Notebook: a minibinder against a CENP-V/GFA domain-containing protein

The surface that the binder covers is a groove on the CENP-V/GFA domain-containing protein from Rhodobacterales. Its floor is built from strands and a short cysteine-bearing helix, and its rim from loops carrying aromatic, proline and charged residues. The binder is a minibinder of 86 residues, mostly helical. No laboratory data stand behind these notes: the structures and the effects of every edit alike are computed by a prediction model.

Target: MFSTSQHSDAPPLTGRCYCSHTRLSASRKPDVVSYCHCNSCRRLSGAPVAAFAAFAETTLTITPAPTRANTVTEGVTRWFCPSCGAAVAAAYDYLPDQIYVPVGLWDQVESLEPTTHSHANYALSWLHQKDDMPRHTGSARTTLLGDD

Starting design: GKTRRERQVEGLIRLFHAEGRYEDFKAAVASRSPEKLIAFRDSFEETDAGDIGSAHAFEALEAHLRSPATWAMMRREIAAFDRELQ

In the modelled starting complex, the binder's helix 1 runs along the target loop Y94–D97. R4 and R7 reach P96, Q98 and D97, Q8 holds the backbone of Y94, and L12 and L15 lie against the Y94 side chain. Helix 3 brings E45 and E46 to the target's H119 and Y122. In the loop that follows, D48 and D51 meet N39, S40 and R78. Helix 4 places I52 in a pocket lined by S34, C36, C41, F52 and Y100, with H56 and A57 beside it. Each design below is compared with the best design so far.

1. Following L15I, in helix 1, the target is predicted to be bound far worse than by the best design so far, which stays in place. Before the edit, the binder's L15 rests against the target's Y94. Afterwards the model is too unsure of the complex to say what I15 touches. Isoleucine is as greasy as leucine but branches closer to the backbone, so shape may be what matters here.

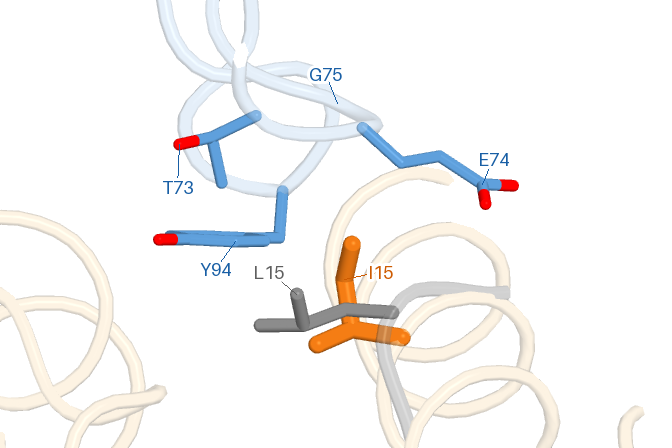
Close-up of L15I, with the old side chain in gray, the new one in orange and the target's T73, E74, G75 and Y94 in blue. These views use one predicted model apiece and draw its polar contacts as dashes; the description keeps to bonds found in a majority of the models.

2. The L15V variant, at the same helix 1 position, shows much poorer predicted binding and is not kept. V15 still lies against the target's Y94, as L15 does, and the binder's S54 even gains a backbone hydrogen bond to Y94. The listed contacts therefore don't explain the drop. Valine is smaller than leucine, and a less complete filling of the space is one possible reason.

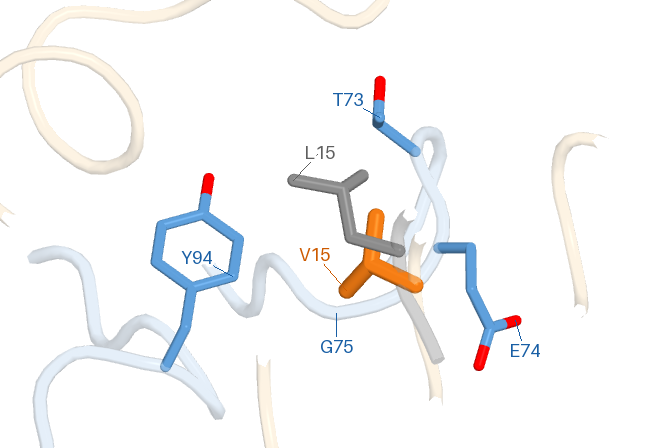
Close-up of L15V beside the target's T73, E74, G75 and Y94.

3. Scored the A57I variant, in helix 4; the predicted verdict is detrimental, by a wide margin, and the best design so far is unchanged. A57 is a small residue tucked against the target's Y94 and L95. With isoleucine there, no contact can be assigned with any confidence. The likely reason is bulk: the space that suits a methyl group may not admit a larger side chain.

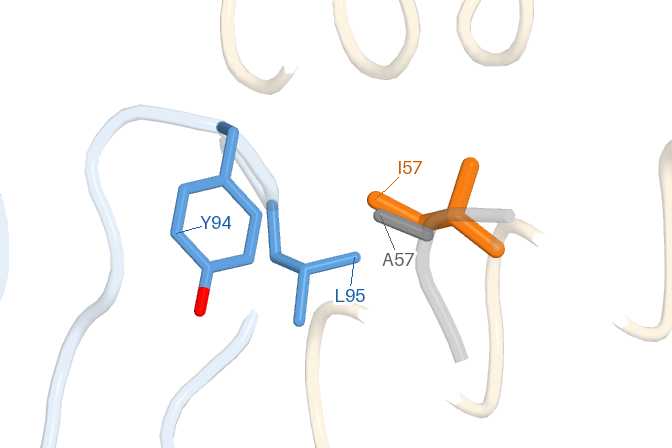
Close-up of A57I beside the target's Y94 and L95.

4. If Q8D/R14K were made, both in helix 1, binding of this binder to the target would probably be badly compromised; the pair is dropped. Q8 hydrogen-bonds to the backbone of the target's Y94 and lies against Y94 and P96, while R14 only grazes E74. Neither new residue has a contact that can be trusted. Aspartate is shorter than glutamine and charged, so it may be a poor stand-in, but the two edits are not separated.

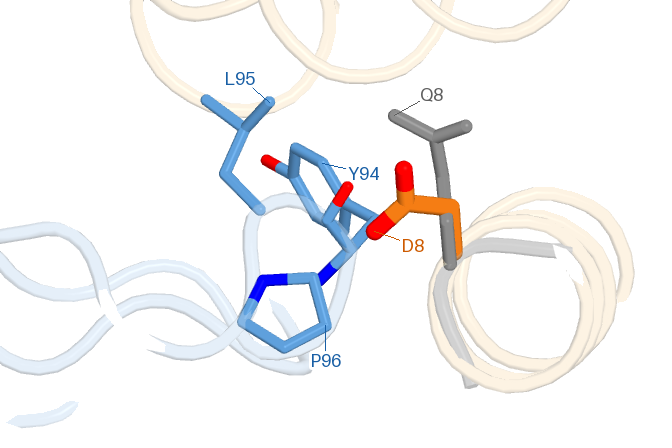
Close-up of Q8D, the variant laid onto the earlier design's pose, beside the target's Y94, L95 and P96.

5. Following L15Y, again in helix 1, the target is predicted to be bound worse than by the best design so far, so L15 remains. Y15 keeps the contact with the target's Y94 and adds T73. Elsewhere the binder's I38 reaches R141, and G50 and S54 gain backbone hydrogen bonds to S40 and Y94, while H56 leaves L95. More contacts do not bring a better prediction; the larger ring may shift how the helix sits.

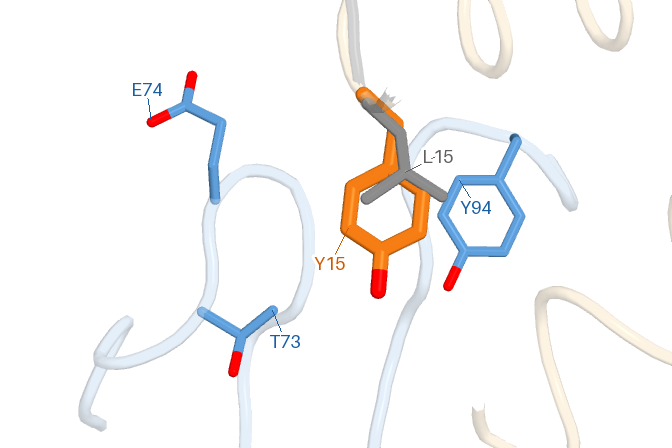
Close-up of L15Y beside the target's T73, E74 and Y94.

6. The R4A/D42E variant, with one edit in helix 1 and one in helix 3, shows poorer predicted binding and is left behind. R4 hydrogen-bonds to the target's Q98 and the backbone of P96; A4 has only a faint touch on P96. D42 lies near T137 with little contact, whereas E42 gains hydrogen bonds to S139 and its backbone. The loss of arginine's polar reach may outweigh that gain, though the pair cannot settle it.

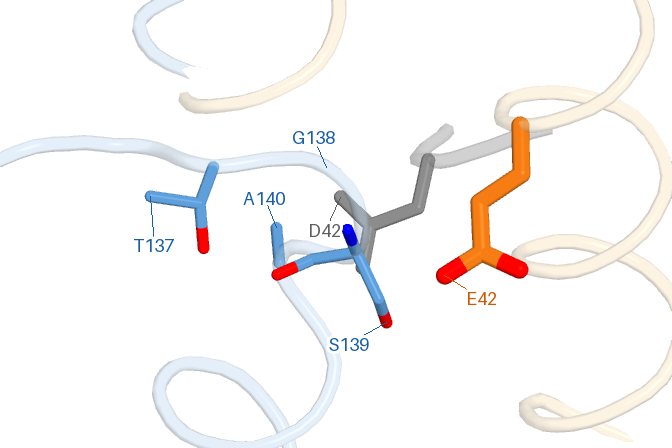
Close-up of D42E beside the target's T137, G138, S139 and A140.

7. Scored the G53F variant, at the start of helix 4; the predicted verdict is strongly detrimental, and glycine stays. G53 has no side chain and sits lightly against the target's Y92, Y94 and L95. Once phenylalanine replaces it, the modelled contacts are no longer reliable. A large ring probably has no room where the two chains already run close.

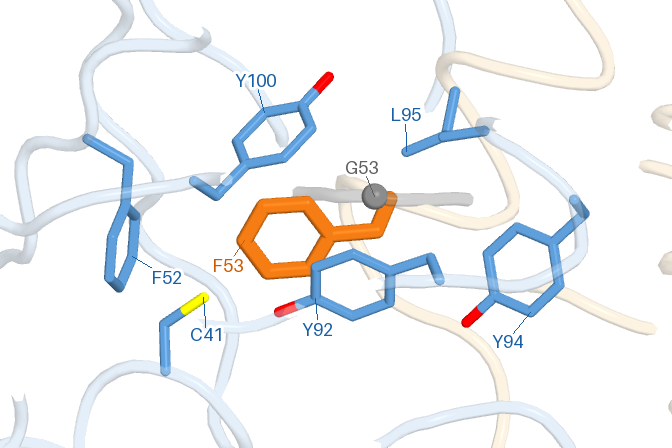
Close-up of G53F beside the target's C41, F52, Y92, Y94, L95 and Y100.

8. If E45L were made, in helix 3, binding of this binder to the target would probably be improved, and L45 is carried forward. E45 hydrogen-bonds to the target's H119 and lies against it. L45 keeps the packing and makes a backbone hydrogen bond to H119 instead. D51 gains a hydrogen bond to Y94 but loses its salt bridge with R78, and I52 loses S34. A greasy side chain without glutamate's charge may suit the face of H119 better.

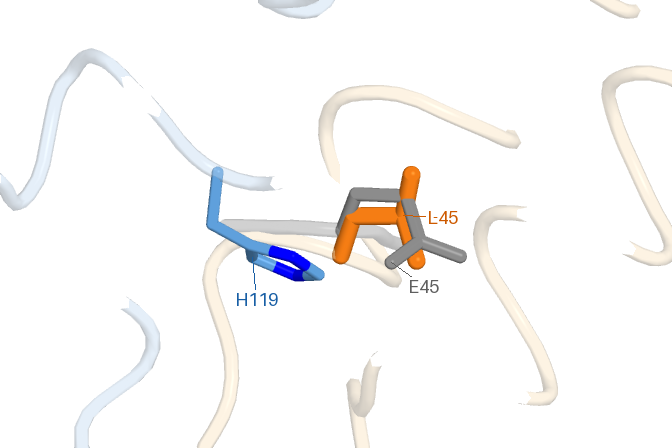
Close-up of E45L beside the target's H119.

9. Following I13T/G50A, in helix 1 and the loop after helix 3, the target is predicted to be bound better than by the best design so far; both edits are carried forward. Residue 13 has no steady contact with the target before or after. G50 only skims C38, S40 and H119, while A50 makes a backbone hydrogen bond to S40. D51 regains its salt bridge with R78 and I52 regains S34, though Q8 loses its packing on P96 and D51 its packing on Y92. Alanine is less flexible than glycine and may steady the loop, but neither edit can be credited alone.

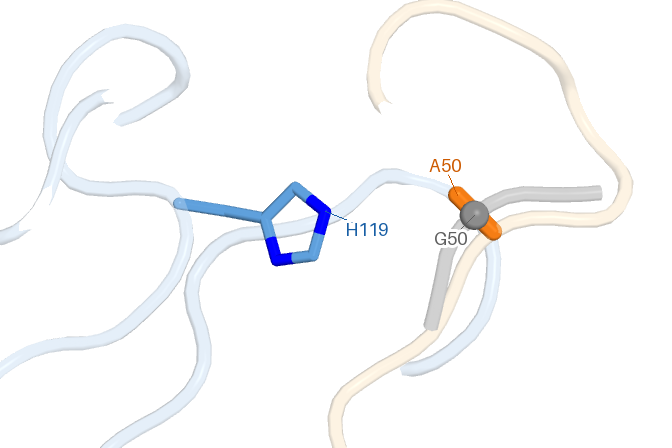
Close-up of G50A beside the target's H119.

10. The Q8H variant, in helix 1, shows much poorer predicted binding, and Q8 is retained. Q8 hydrogen-bonds to the backbone of the target's Y94 and packs against its side chain. H8 has only slight contact with Y94 and L95. Farther off, R41 and D42 lose contacts with G138. Histidine's ring is a different shape from glutamine's slim amide, which may be why the hydrogen bond is not replaced.

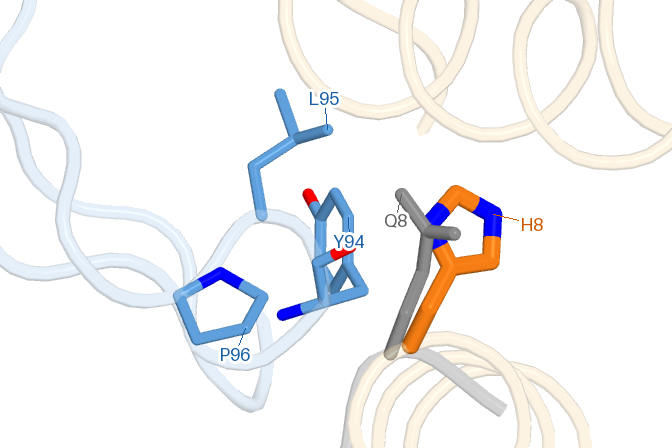
Close-up of Q8H beside the target's Y94, L95 and P96.

11. Scored the R4N/D42S variant, in helices 1 and 3; the predicted verdict is detrimental, and neither edit is kept. R4 bonds to the target's Q98 and the backbone of P96, while N4 stays on P96 and bonds to D97 instead. D42, which touches G138 and S139 and bonds to the backbone of S139, becomes a serine without steady contact. Both new side chains are shorter and uncharged, so lost reach is a fair guess, with the blame unassigned between them.

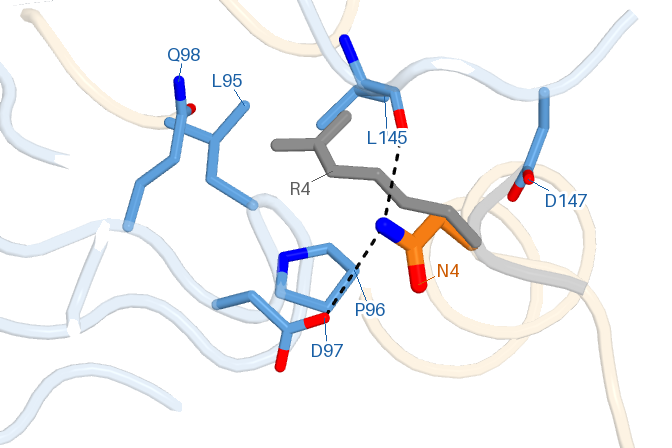
Close-up of R4N beside the target's L95, P96, D97, Q98, L145 and D147.

12. If R7M/L45W were made, in helices 1 and 3, binding of this binder to the target would probably be compromised, and the best design so far holds. R7 pairs with the target's D97 and lies on P96; M7 keeps only P96. W45 stays on H119 and adds a backbone hydrogen bond to Y122, but Q8 loses its bond to the backbone of Y94. Methionine cannot replace arginine's charge, a likely cost, though tryptophan's share is unknown.

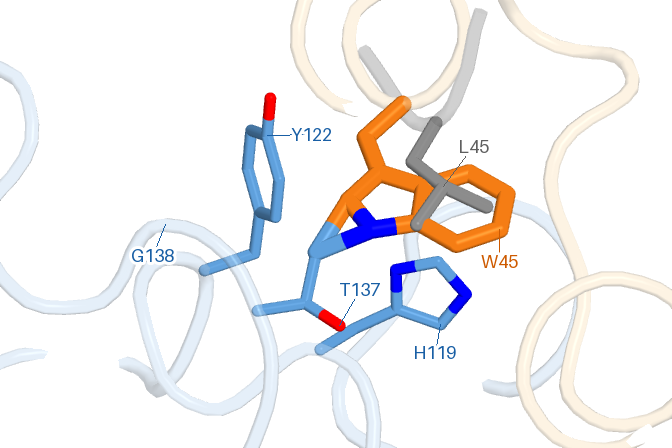
Close-up of L45W beside the target's H119, Y122, T137 and G138.

13. Following R7F, in helix 1, the target is predicted to be bound worse than by the best design so far, and R7 stays. The salt bridge with the target's D97 goes, and F7 makes only passing contact with D93, Y94 and P96. Q8 again loses its bond to the backbone of Y94, while D51 gains contact with Y92. With no second edit involved, the missing positive charge opposite D97 is a plausible cause.

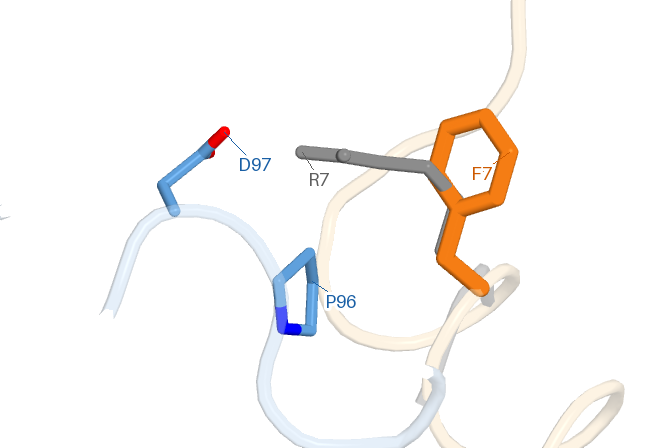
Close-up of R7F beside the target's P96 and D97.

14. The Q8A/D51E variant, in helix 1 and the loop before helix 4, shows much poorer predicted binding and is discarded. A8 loses the hydrogen bond to the backbone of the target's Y94 and touches little. E51 keeps the salt bridge with R78 and also packs on V76 and Y92, yet A50 loses its backbone hydrogen bond to S40. Alanine has no polar group to offer at position 8, a probable part of the cost, but E51 may contribute too.

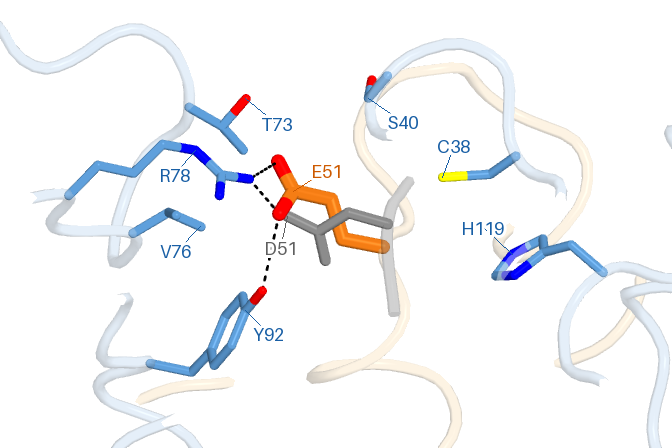
Close-up of D51E beside the target's C38, S40, T73, V76, R78, Y92 and H119.

15. Scored the L15I variant again, now with T13, L45 and A50 in place; the predicted verdict is once more detrimental by a wide margin, and L15 stays. As before, L15 lies against the target's Y94, and the model gives no dependable position for I15. The changed background does not rescue the edit, which fits the idea that leucine's particular shape matters here.

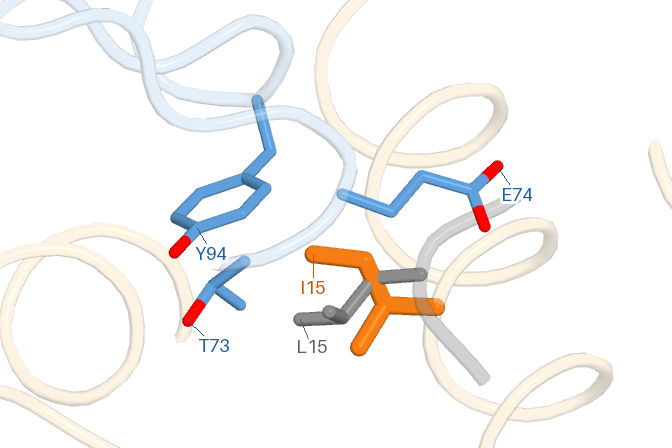
Close-up of L15I beside the target's T73, E74 and Y94.

16. If R41M were made, in helix 3, binding of this binder to the target would probably be improved, and M41 is carried forward. R41 bonds to the backbone of the target's G138 and packs on it; M41 has no steady contact. L45 now packs on G138, and D51 gains a hydrogen bond and packing with Y92, while S54 loses Y94 and H56 loses S118. Removing a positive charge from the side of the interface where the target carries R141 may help.

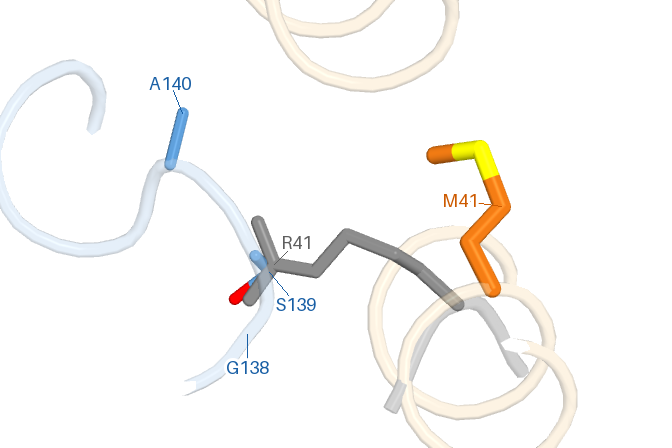
Close-up of R41M beside the target's G138, S139 and A140.

17. Following D51M, in the loop before helix 4, the target is predicted to be bound far worse than by the best design so far, and D51 is kept. D51 forms a salt bridge with the target's R78 and a hydrogen bond to Y92. M51 packs on S40, T73, V76 and Y92 but can make no salt bridge, and L45 loses its backbone bond to H119. Wider greasy contact apparently does not repay the lost charge pairing.

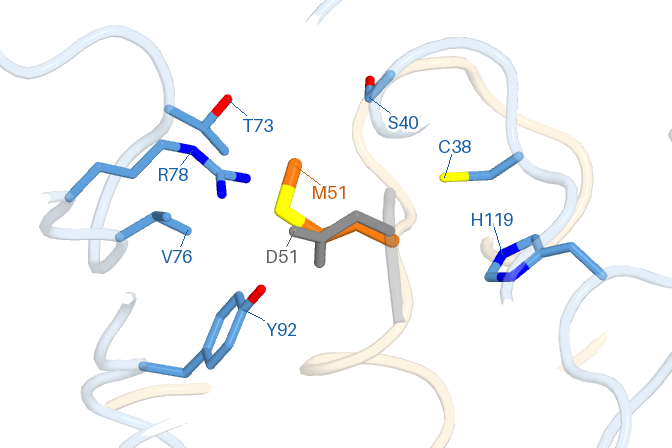
Close-up of D51M beside the target's C38, S40, T73, V76, R78, Y92 and H119.

The overall best is the design with I13T/R41M/E45L/G50A, predicted to bind far better than the starting design, with an interface the model places confidently.

Final design: GKTRRERQVEGLTRLFHAEGRYEDFKAAVASRSPEKLIAFMDSFLETDAADIGSAHAFEALEAHLRSPATWAMMRREIAAFDRELQ

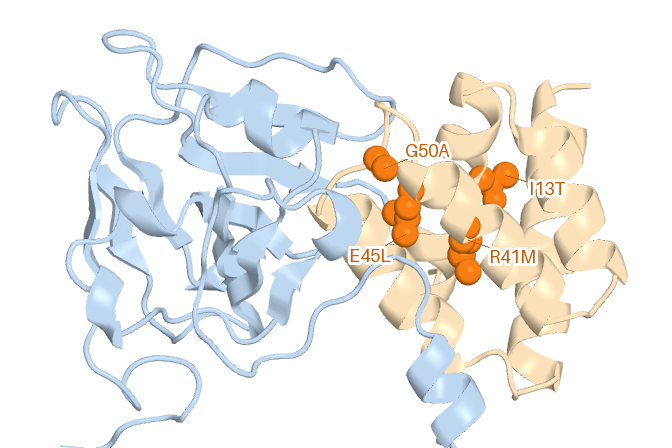
The whole final complex, with the target in pale blue, the binder in pale orange and the side chains that differ from the start as orange spheres.

What this target wants, as far as the predictions go, is a helix laid along its Y94–D97 loop with the right side chain at each step. They favor leucine at position 15, against Y94: isoleucine, valine and tyrosine all do worse, even where contact with Y94 survives. They favor glutamine at 8, bonded to the backbone of Y94; histidine alone fails there, and aspartate and alanine fail in company. Arginine at 7 suits D97, since phenylalanine alone costs binding. Arginine at 4 is also favored, though its replacements were only tried alongside changes at 42, so that lesson is shared.

Where helix 4 meets Y94 and L95, small residues are favored: alanine at 57 and glycine at 53, with bulk to be avoided. In the loop before it, an aspartate at 51 answers R78; methionine loses that pairing, and glutamate keeps it but was tested only with a harmful partner. Near H119, leucine at 45 is preferred to glutamate, while tryptophan remains unresolved. At 41, methionine is preferred to arginine despite touching little. Alanine at 50 and threonine at 13 came as a pair, so their separate worth is open. Above all, the predictions warn against counting contacts: several edits gain them and still lose predicted binding.